# How does a small binder meet the ArsC family protein of Leptonema illini?

What does the binder cover? It covers a patch of mixed character: lysines and arginines supply positive charge, serines and threonines offer small polar groups, and stretches of exposed backbone lie between them. The patch belongs to an ArsC family protein from the bacterium Leptonema illini, and ArsC proteins are best known as arsenate reductases.

How firm is the evidence? Every structure and every binding effect described here is computed, not measured in a laboratory, and whether any of these designs really binds is unknown.

Target sequence: MGIRLYGYRKCGTSNKAEKLFKDAGLDYEFVDITEKAPTVAFLKKVLKQAVNPDGSRSIPLAKLANPSSTTYRELNMKEKLATLKEDELLALLASHSKMIKRPVVTDGERFTVGLNEELFEKIWIKA

Starting binder sequence: MSKLYRIIVPASKVPTEDDREDLMSRIDTVRDNNPELEETEGYLEPAPDGNYVTSFYYSGKNPEKVFAELVKEYGLRIELIQ

Backbone model:
């Protein structure tokens, strides 16, 4: 499986990640999450396999949520992240794809969430 | 020790809700890359002068360096509050 970047065309962070790939001469497929919403099953895999900046797995669920979205505020997601079960939270993210943290990048084996540039260099860009 | 700062965003640079959401997401990305930045509210609030504001706690010395790209792109002002 090649590299897939799950993002949003109007997202500056997703665009910056795409620029990093293009500048490095790396091929990737862009998947717009507002057109094709990620499934709960995919999001569970991301949680388990995504790499933290320190190299460890898995990431906390709060890192999969985009606190900058209007829906995040409207649904009071900060409180929900502290009180709801994982499956309930993943269902909320899957049904409101703009609440998903961008980009999510994977080749099927490696996963990153968001754009930590040092981690991106290490995982995806390094020669 | 963390200090509280305010970012002031010219309204002309973020005319739509989508622009404001995107800028906040980019600010959050800066936070993800800089551990001295602490999480605050994830949105821009309207200010009395018609511009937008958000705040953050920062334990480093020079917040304008950390936000340099966004300061240049959006004409942000950063003020120490406390």
């Amino acid at each position: 499986m090649g590299i897939r970047l799950y993002g949003y065309r109007k997202c500056g962070t997703s665009n910056k990640a795409e620029k990093l790939f293009k500048d490095a001469g790396l091929d990737y497929e862009f998947v717009d999450i507002t057109e094709k919403a990620p499934t709960v099953a995919f999001l569970k895999k991301v949680l388990k396999q995504a790499v933290n900046p320190d190299g460890s797995r898995s990431i906390p669920l709060a890192k999969l949520a985009n606190p900058s979205s209007t829906t995040y505020r409207e649904l009071n997601m900060k409180e929900k992240l502290a009180t709801l079960k994982e499956d309930e939270l993943l269902a909320l993210l899957a049904s409101h794809s703009k609440m998903i943290k961008r980009p999510v990048v994977t080749d099927g084996e490696r996963f990153t969430v968001g754009l930590n540039e040092e981690l991106f260099e290490k995982i995806w860009i390094k020669a | 020790m963390s200090k509280l700062y305010r970012i002031i965003v010219p309204a002309s640079k973020v005319p739509t809700e989508d622009d404001r959401e995107d800028l906040m997401s980019r600010i959050d990305t800066v936070r993800d890359n800089n551990p001295e930045l602490e999480e605050t509210e994830g949105y821009l609030e309207p200010a009395p002068d018609g511009n937008y504001v958000t705040s953050f706690y920062y334990s480093g010395k020079n917040p304008e360096k950390v936000f340099a790209e966004l300061v240049k792109e959006y004409g942000l002002r950063i003020e120490l509050i406390q």

How does the starting design sit on this patch? Mostly through its helix 1. There E17 and E21 meet the target's T70, D18 pairs with the target's K98, and D28 and D32 pair with its K101. T29 meets the target's T13, and N33 reaches the backbone of its L115 and E117. Beyond that helix, the binder's Y43 lies against the target's R73, and E69 pairs with its K16. Each mutant below changes the running best, which is the starting design at first.

## S25D

What happens when S25, in the middle of binder helix 1, becomes D, trading a small hydroxyl for a negative charge? Predicted affinity rises, and D25 is carried forward. S25 gave only a backbone H-bond to the target's S68, whereas the side chain of D25 forms an H-bond to T13. Nearby, D28 gives up its salt bridge with K101 for an H-bond to S68. Farther off, E39 pairs with K63 and E41 settles against K78. An acidic side chain probably suits this polar, positively charged neighborhood.

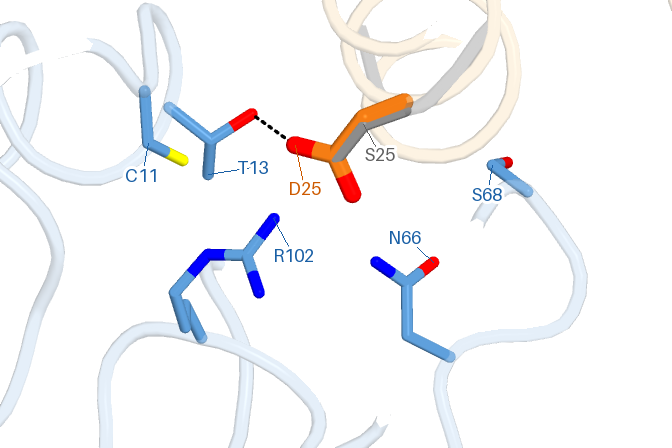
Close-up of S25D with the old side chain in gray, the new one in orange and target residues, including T13 and S68, in blue. Throughout, dashed lines are the polar contacts of just the one model drawn; the text counts only contacts that most of the models share.

## E21A

What if E21, also on helix 1, is cut back to A? Predicted affinity falls, so E21 stays. In the running best, E21 lies against the target's S69 and T70 and forms H-bonds to both the side chain and the backbone of T70. A21 keeps only a faint touch on S68 and T70. The likely reason is simple: alanine's small, nonpolar side chain cannot form those H-bonds. The salt bridge between E39 and K63 also disappears, while T29 gains contact with L115.

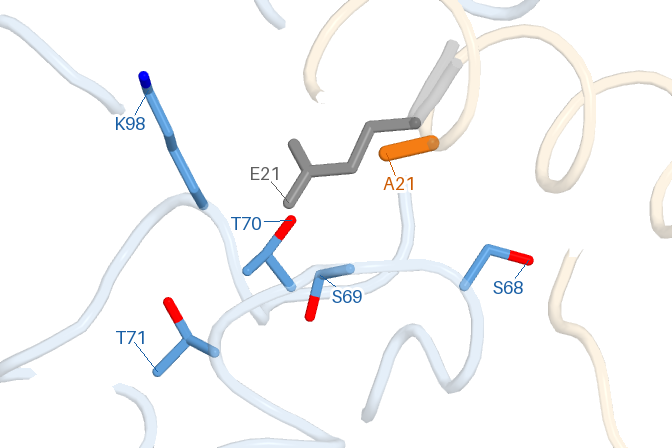
Close-up of E21A with target residues S68, S69, T70 and K98.

## D18E/D32E

Can two aspartates on helix 1, D18 and D32, each be lengthened to glutamate? Predicted affinity stays level, and neither swap is kept. E18 holds the salt bridge that D18 made with the target's K98, and adds an H-bond to Y8 and contact with Y8 and K10. E32 keeps its salt bridge with K101, but the backbone H-bond from position 32 to N116 is lost. Both swaps preserve negative charge, which may be why so little changes overall.

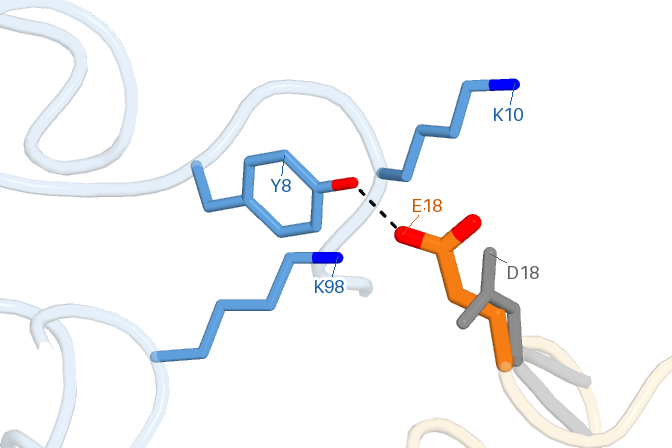
Close-up of D18E with target residues Y8, K10 and K98.

## Y43E/E69D

What follows when Y43, in a loop, becomes E, and E69, on helix 2, becomes D? Together they make predicted affinity fall, and the running best is unchanged. E43 still lies against the target's R73 and even forms a salt bridge with it. D69, however, loses the salt bridge that E69 made with K16, perhaps because aspartate is shorter. N33 also loses its contact with N116, and E39 its pairing with K63. Which swap does the harm cannot be told from this pair.

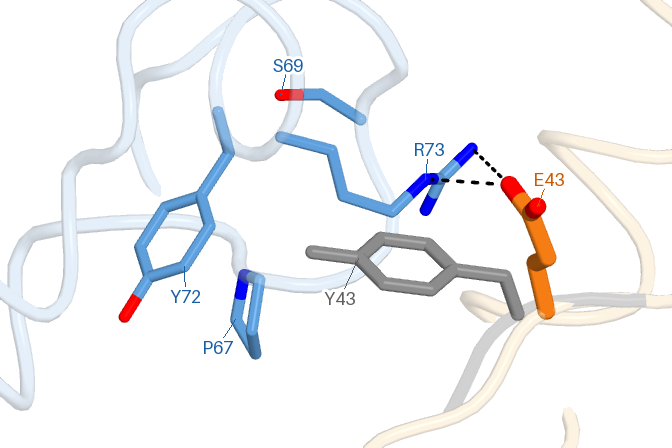
Close-up of Y43E with target residues P67, S69, Y72 and R73.

## D18E/R26Q

What does D18E do when it is joined by R26Q, a swap of charged arginine for neutral glutamine on the same helix? Predicted affinity barely moves, and neither swap is adopted. This time E18 trades the salt bridge with the target's K98 for an H-bond to Y8. Q26 covers G12 just as R26 did. D25 gains a salt bridge with K101, and T29 meets L115. Gains and losses may simply offset one another.

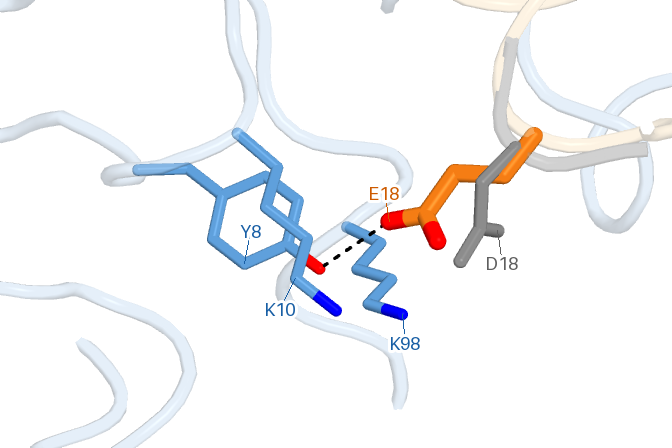
Close-up of D18E, from the mutant that also carries R26Q, with target residues Y8, K10 and K98.

## E21K/D22Y

Suppose E21 becomes K, reversing its charge, and its helix 1 neighbor D22 becomes the large aromatic Y. How does the pair fare? Predicted affinity falls steeply, and both original residues remain. E21 had its contacts with S69 and T70, while D22 touched the target's C11 and formed an H-bond to the backbone of G12. The model no longer places the mutant reliably, so new contacts cannot be read. A positive charge at 21 may be unwelcome near the target's lysines, but the two swaps are not separated.

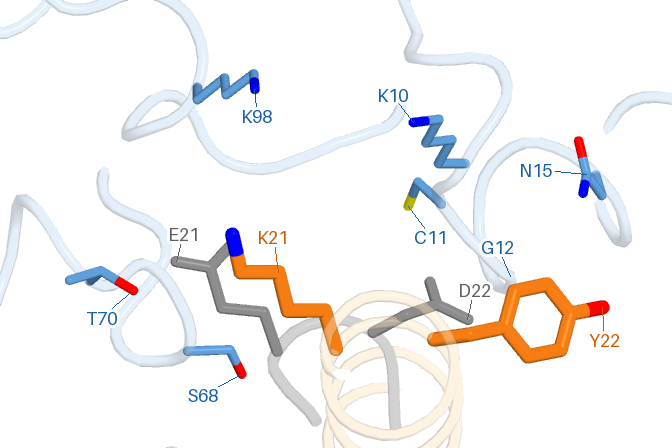
Close-up of D22Y and E21K with target residues including C11, G12, S68, T70 and K98.

## R26Q

And R26Q by itself? Predicted affinity is essentially unchanged, and R26 stays in the running best. Both the old arginine and the new glutamine lie against the target's G12, and neither forms a salt bridge. The backbone H-bond from D32 to N116 drops out, with no clear cost. The positive charge at position 26 therefore seems to matter little.

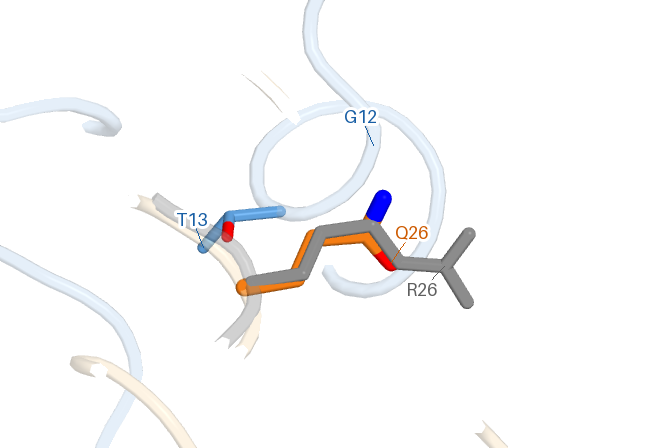
Close-up of R26Q with target residues G12 and T13.

## D22Y/D25Y/R26Y

What if three polar residues in a row of near neighbors on helix 1, D22, D25 and R26, all become Y? Predicted affinity drops sharply, and none of the three is retained. Before the swaps, D22 meets C11 and G12, D25 forms an H-bond to T13, and R26 covers G12. Afterward the modelled placement is too uncertain to assign contacts. So many bulky rings may be hard to fit here, though the blame cannot be divided among them.

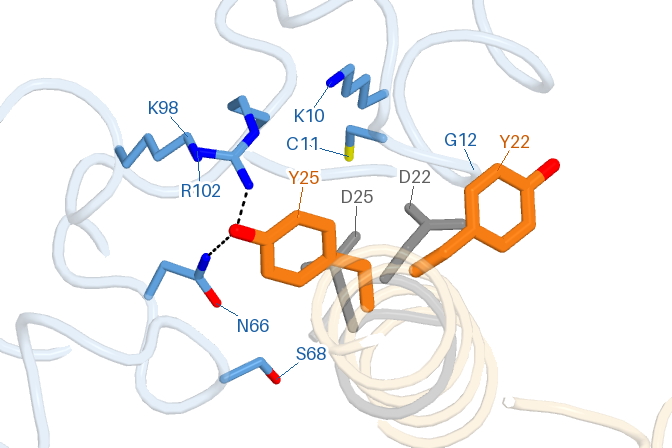
Close-up of D25Y and D22Y with target residues including C11, G12, N66, S68 and R102.

## D18E/M24G/E39L

How does D18E behave alongside M24G, also on helix 1, and E39L, out on strand 2? With this trio, predicted affinity rises, and all three swaps are carried forward. E18 now forms an H-bond to the target's Y8 and a salt bridge with K10 in place of the one with K98. G24 loses the backbone H-bond that M24 made to S68, but the backbone of E21 takes over that partner. L39 gives up the pairing with K63 and touches nothing on the target. D28 returns to K101, leaving S68, while E41 moves off K78. Longer E18 may reach K10 better, yet D18E brought no gain in its earlier pairings, so the source of the rise stays open.

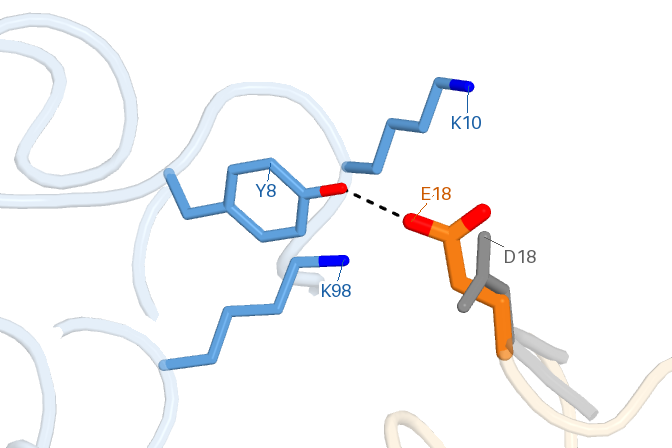
Close-up of D18E, from the mutant that also carries M24G and E39L, with target residues Y8, K10 and K98.

## E18K/N33D

What happens if E18 now becomes K, while N33, near the end of helix 1, becomes D? Predicted affinity falls steeply, and the running best keeps E18 and N33. E18 was bonded to Y8 and paired with K10. N33 lay against N116, with its side chain forming H-bonds to the backbone of L115 and E117. No trustworthy placement emerges for the mutant. Lysine at 18 would probably repel the target's K10, but the part played by N33D is unresolved.

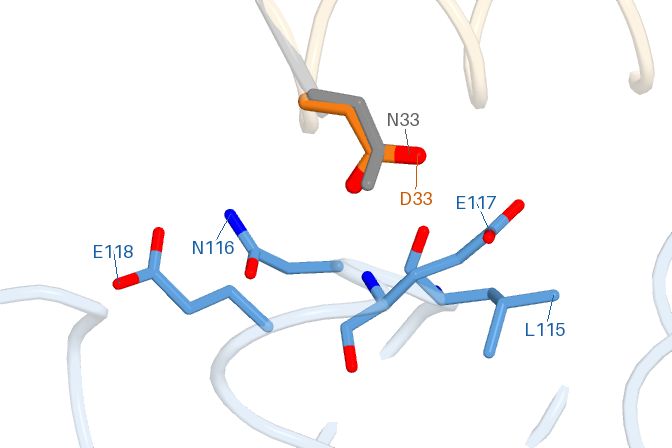
Close-up of N33D, laid onto the earlier design's pose, with target residues L115, N116, E117 and E118.

## D22L/T54R

Can D22 give up its charge and become the greasy L, while T54, on strand 4, becomes R? Predicted affinity rises with this pair, and both swaps join the running best. D22 touched C11 and formed an H-bond to the backbone of G12. L22 drops that bond and lies against Y8, K10 and C11. Neither T54 nor R54 holds any steady contact with the target. Elsewhere E17 pairs with R73, G24 regains the backbone H-bond to S68 from E21, and the salt bridge with K101 passes from D28 to D25. A nonpolar side chain plausibly suits Y8 and C11, though a contribution from R54 is not excluded.

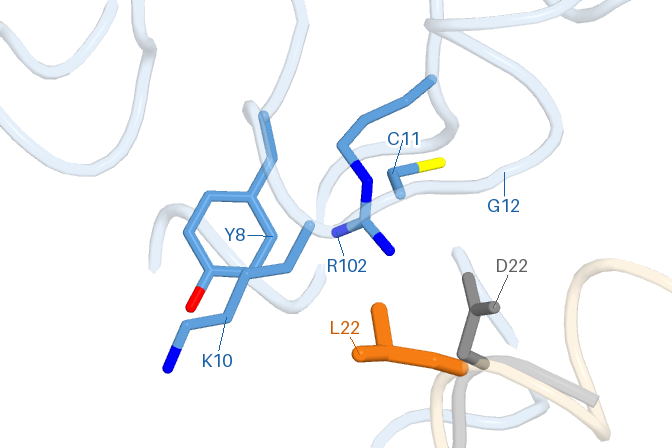
Close-up of D22L with target residues Y8, K10, C11, G12 and R102.

## L22S/E41K

What if L22 becomes the small, polar S, and E41, in a loop, becomes K? Predicted affinity falls steeply, so L22 and E41 stay. S22 exchanges the contacts with Y8, K10 and C11 for an H-bond to the backbone of G12. E41 had a salt bridge with the target's K78, and K41 has no steady contact. Like charges would be expected to keep K41 away from K78. Both swaps lose something, and their shares of the fall are unknown.

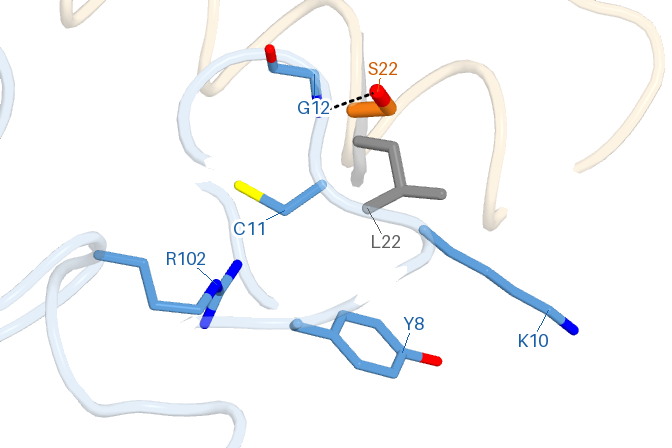
Close-up of L22S with target residues Y8, K10, C11, G12 and R102.

## L22E/G24R/T29N

How does helix 1 respond when L22 becomes E, G24 becomes R and T29 becomes N? Predicted affinity drops far, and none of these swaps is kept. Yet new contacts are plentiful: R24 bonds to S68 and T70, E22 forms an H-bond to the backbone of G12, and N29 forms one to the backbone of L115. On the other side, L22's contact with Y8 and K10 is gone, T29's H-bond to T13 is lost, E18 leaves Y8, and E17 no longer lies against T70. Losing the nonpolar side chain at 22 may contribute, but the contacts do not fully explain so large a fall.

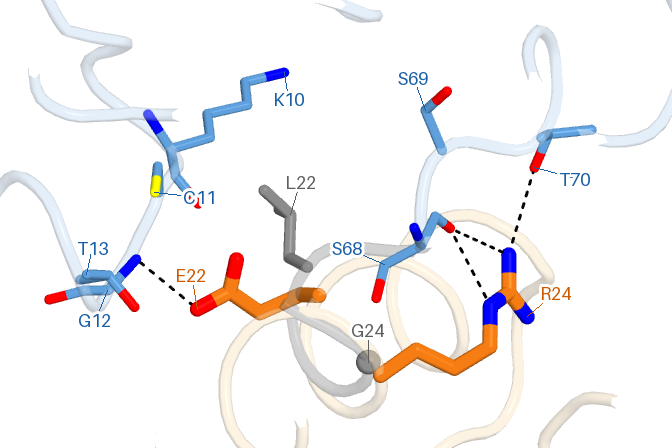
Close-up of L22E and G24R with target residues including C11, G12, S68, S69 and T70.

## E21Y/D28Q/Y43Q

What if E21 becomes Y, D28 becomes Q and the loop residue Y43 becomes Q? Predicted affinity falls steeply again, and the running best stands. Y21 finds S68, S69, K98 and R102 but loses E21's bonds to T70. Q28 reaches N66, S68 and K101, and Q43 bonds to the backbone of P67 and S69. Meanwhile E17 loses its salt bridge with R73, and D25 leaves T13 for N66 and R102. The loss at T70 is consistent with E21A, but the many new contacts leave the size of the fall unexplained.

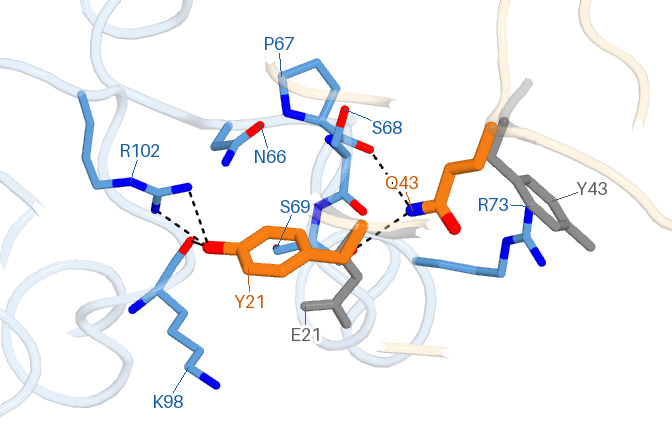
Close-up of E21Y and Y43Q with target residues including S68, S69, R73, K98 and R102.

## N33Q

Is N33 still happy one carbon longer, as Q? Predicted affinity falls, and N33 remains. Q33 stays against N116 and keeps an H-bond to the backbone of E117, but loses the one to the backbone of L115. D32's backbone H-bond to N116 goes too, although R26Q lost the same bond without a clear penalty. The longer side chain probably fits this spot less well.

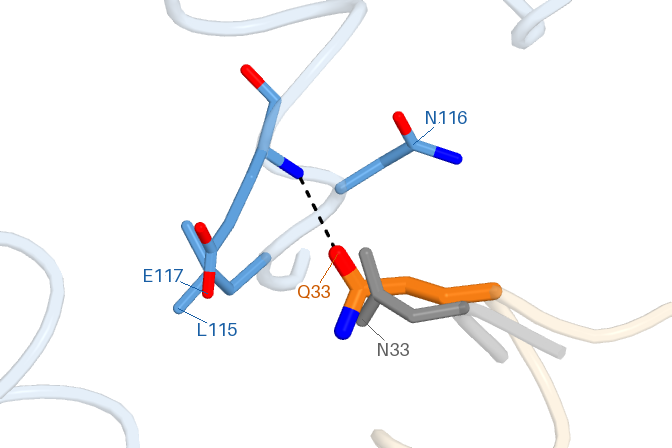
Close-up of N33Q with target residues L115, N116 and E117.

## E18Q/E21Q/E41A

What if E18 and E21 on helix 1 become neutral Q, and the loop residue E41 becomes A? Predicted affinity falls steeply, and all three glutamates stay. E18 was paired with K10 and K98 and bonded to Y8, E21 held T70, and E41 was paired with K78. The mutant has no dependable modelled placement. Removing negative charge from a surface rich in lysine is a likely cause, though no single swap can be singled out.

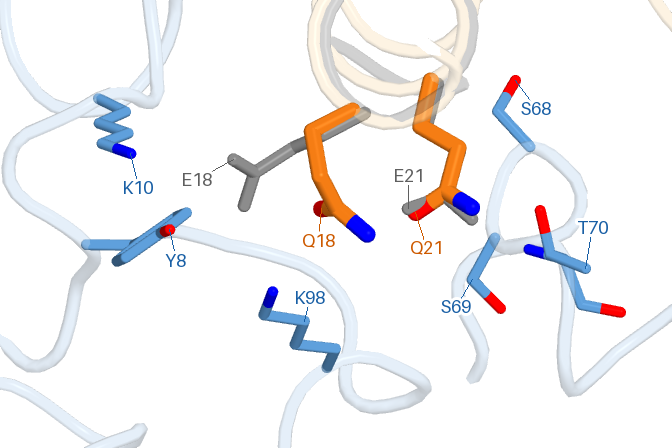
Close-up of E21Q and E18Q, laid onto the earlier design's pose, with target residues including Y8, K10, T70 and K98.

## The overall best design

Which design ends up ahead? It is the running best that carries S25D, D18E, M24G, E39L, D22L and T54R. Compared with the starting design, its predicted affinity rises steeply, and its modelled interface is confident.

Overall best binder sequence: MSKLYRIIVPASKVPTEEDRELLGDRIDTVRDNNPELELTEGYLEPAPDGNYVRSFYYSGKNPEKVFAELVKEYGLRIELIQ

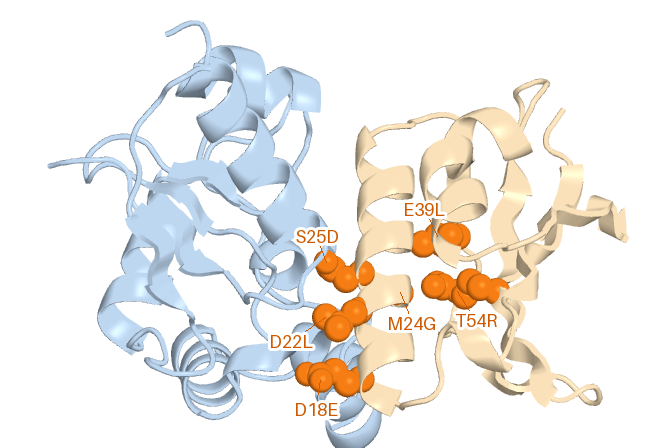
The whole final complex, with the target in pale blue, the binder in pale orange and the side chains that differ from the start as orange spheres.

## What this target wants from a binder

Which positions carry the interface? Mainly helix 1, and the clearest evidence comes from swaps made alone. The predictions favor E at 21, where it holds the target's T70, D at 25, near T13 and K101, and N at 33, facing the backbone of L115 and E117. Position 26 is more forgiving: R and Q do equally well over G12.

What kind of side chain does each remaining spot need? At 18, the predictions favor a negative charge facing K10 and K98, and at 41 the same facing K78. At 22 they favor nonpolar L against Y8 and C11. These lessons are less certain, because the swaps there always came in company. The same doubt covers G24, T29, Y43 and E69, which are best left alone until tested singly. L39 and R54 touch nothing on the target, so their value is unknown.

What is best avoided? Lysine or a neutral side chain in place of the glutamates facing the target's lysines, and polar or bulky aromatic replacements at 22, all appear only in mutants with steep predicted falls. Nor should new contacts be taken as proof of improvement: some mutants gain many and still lose predicted affinity.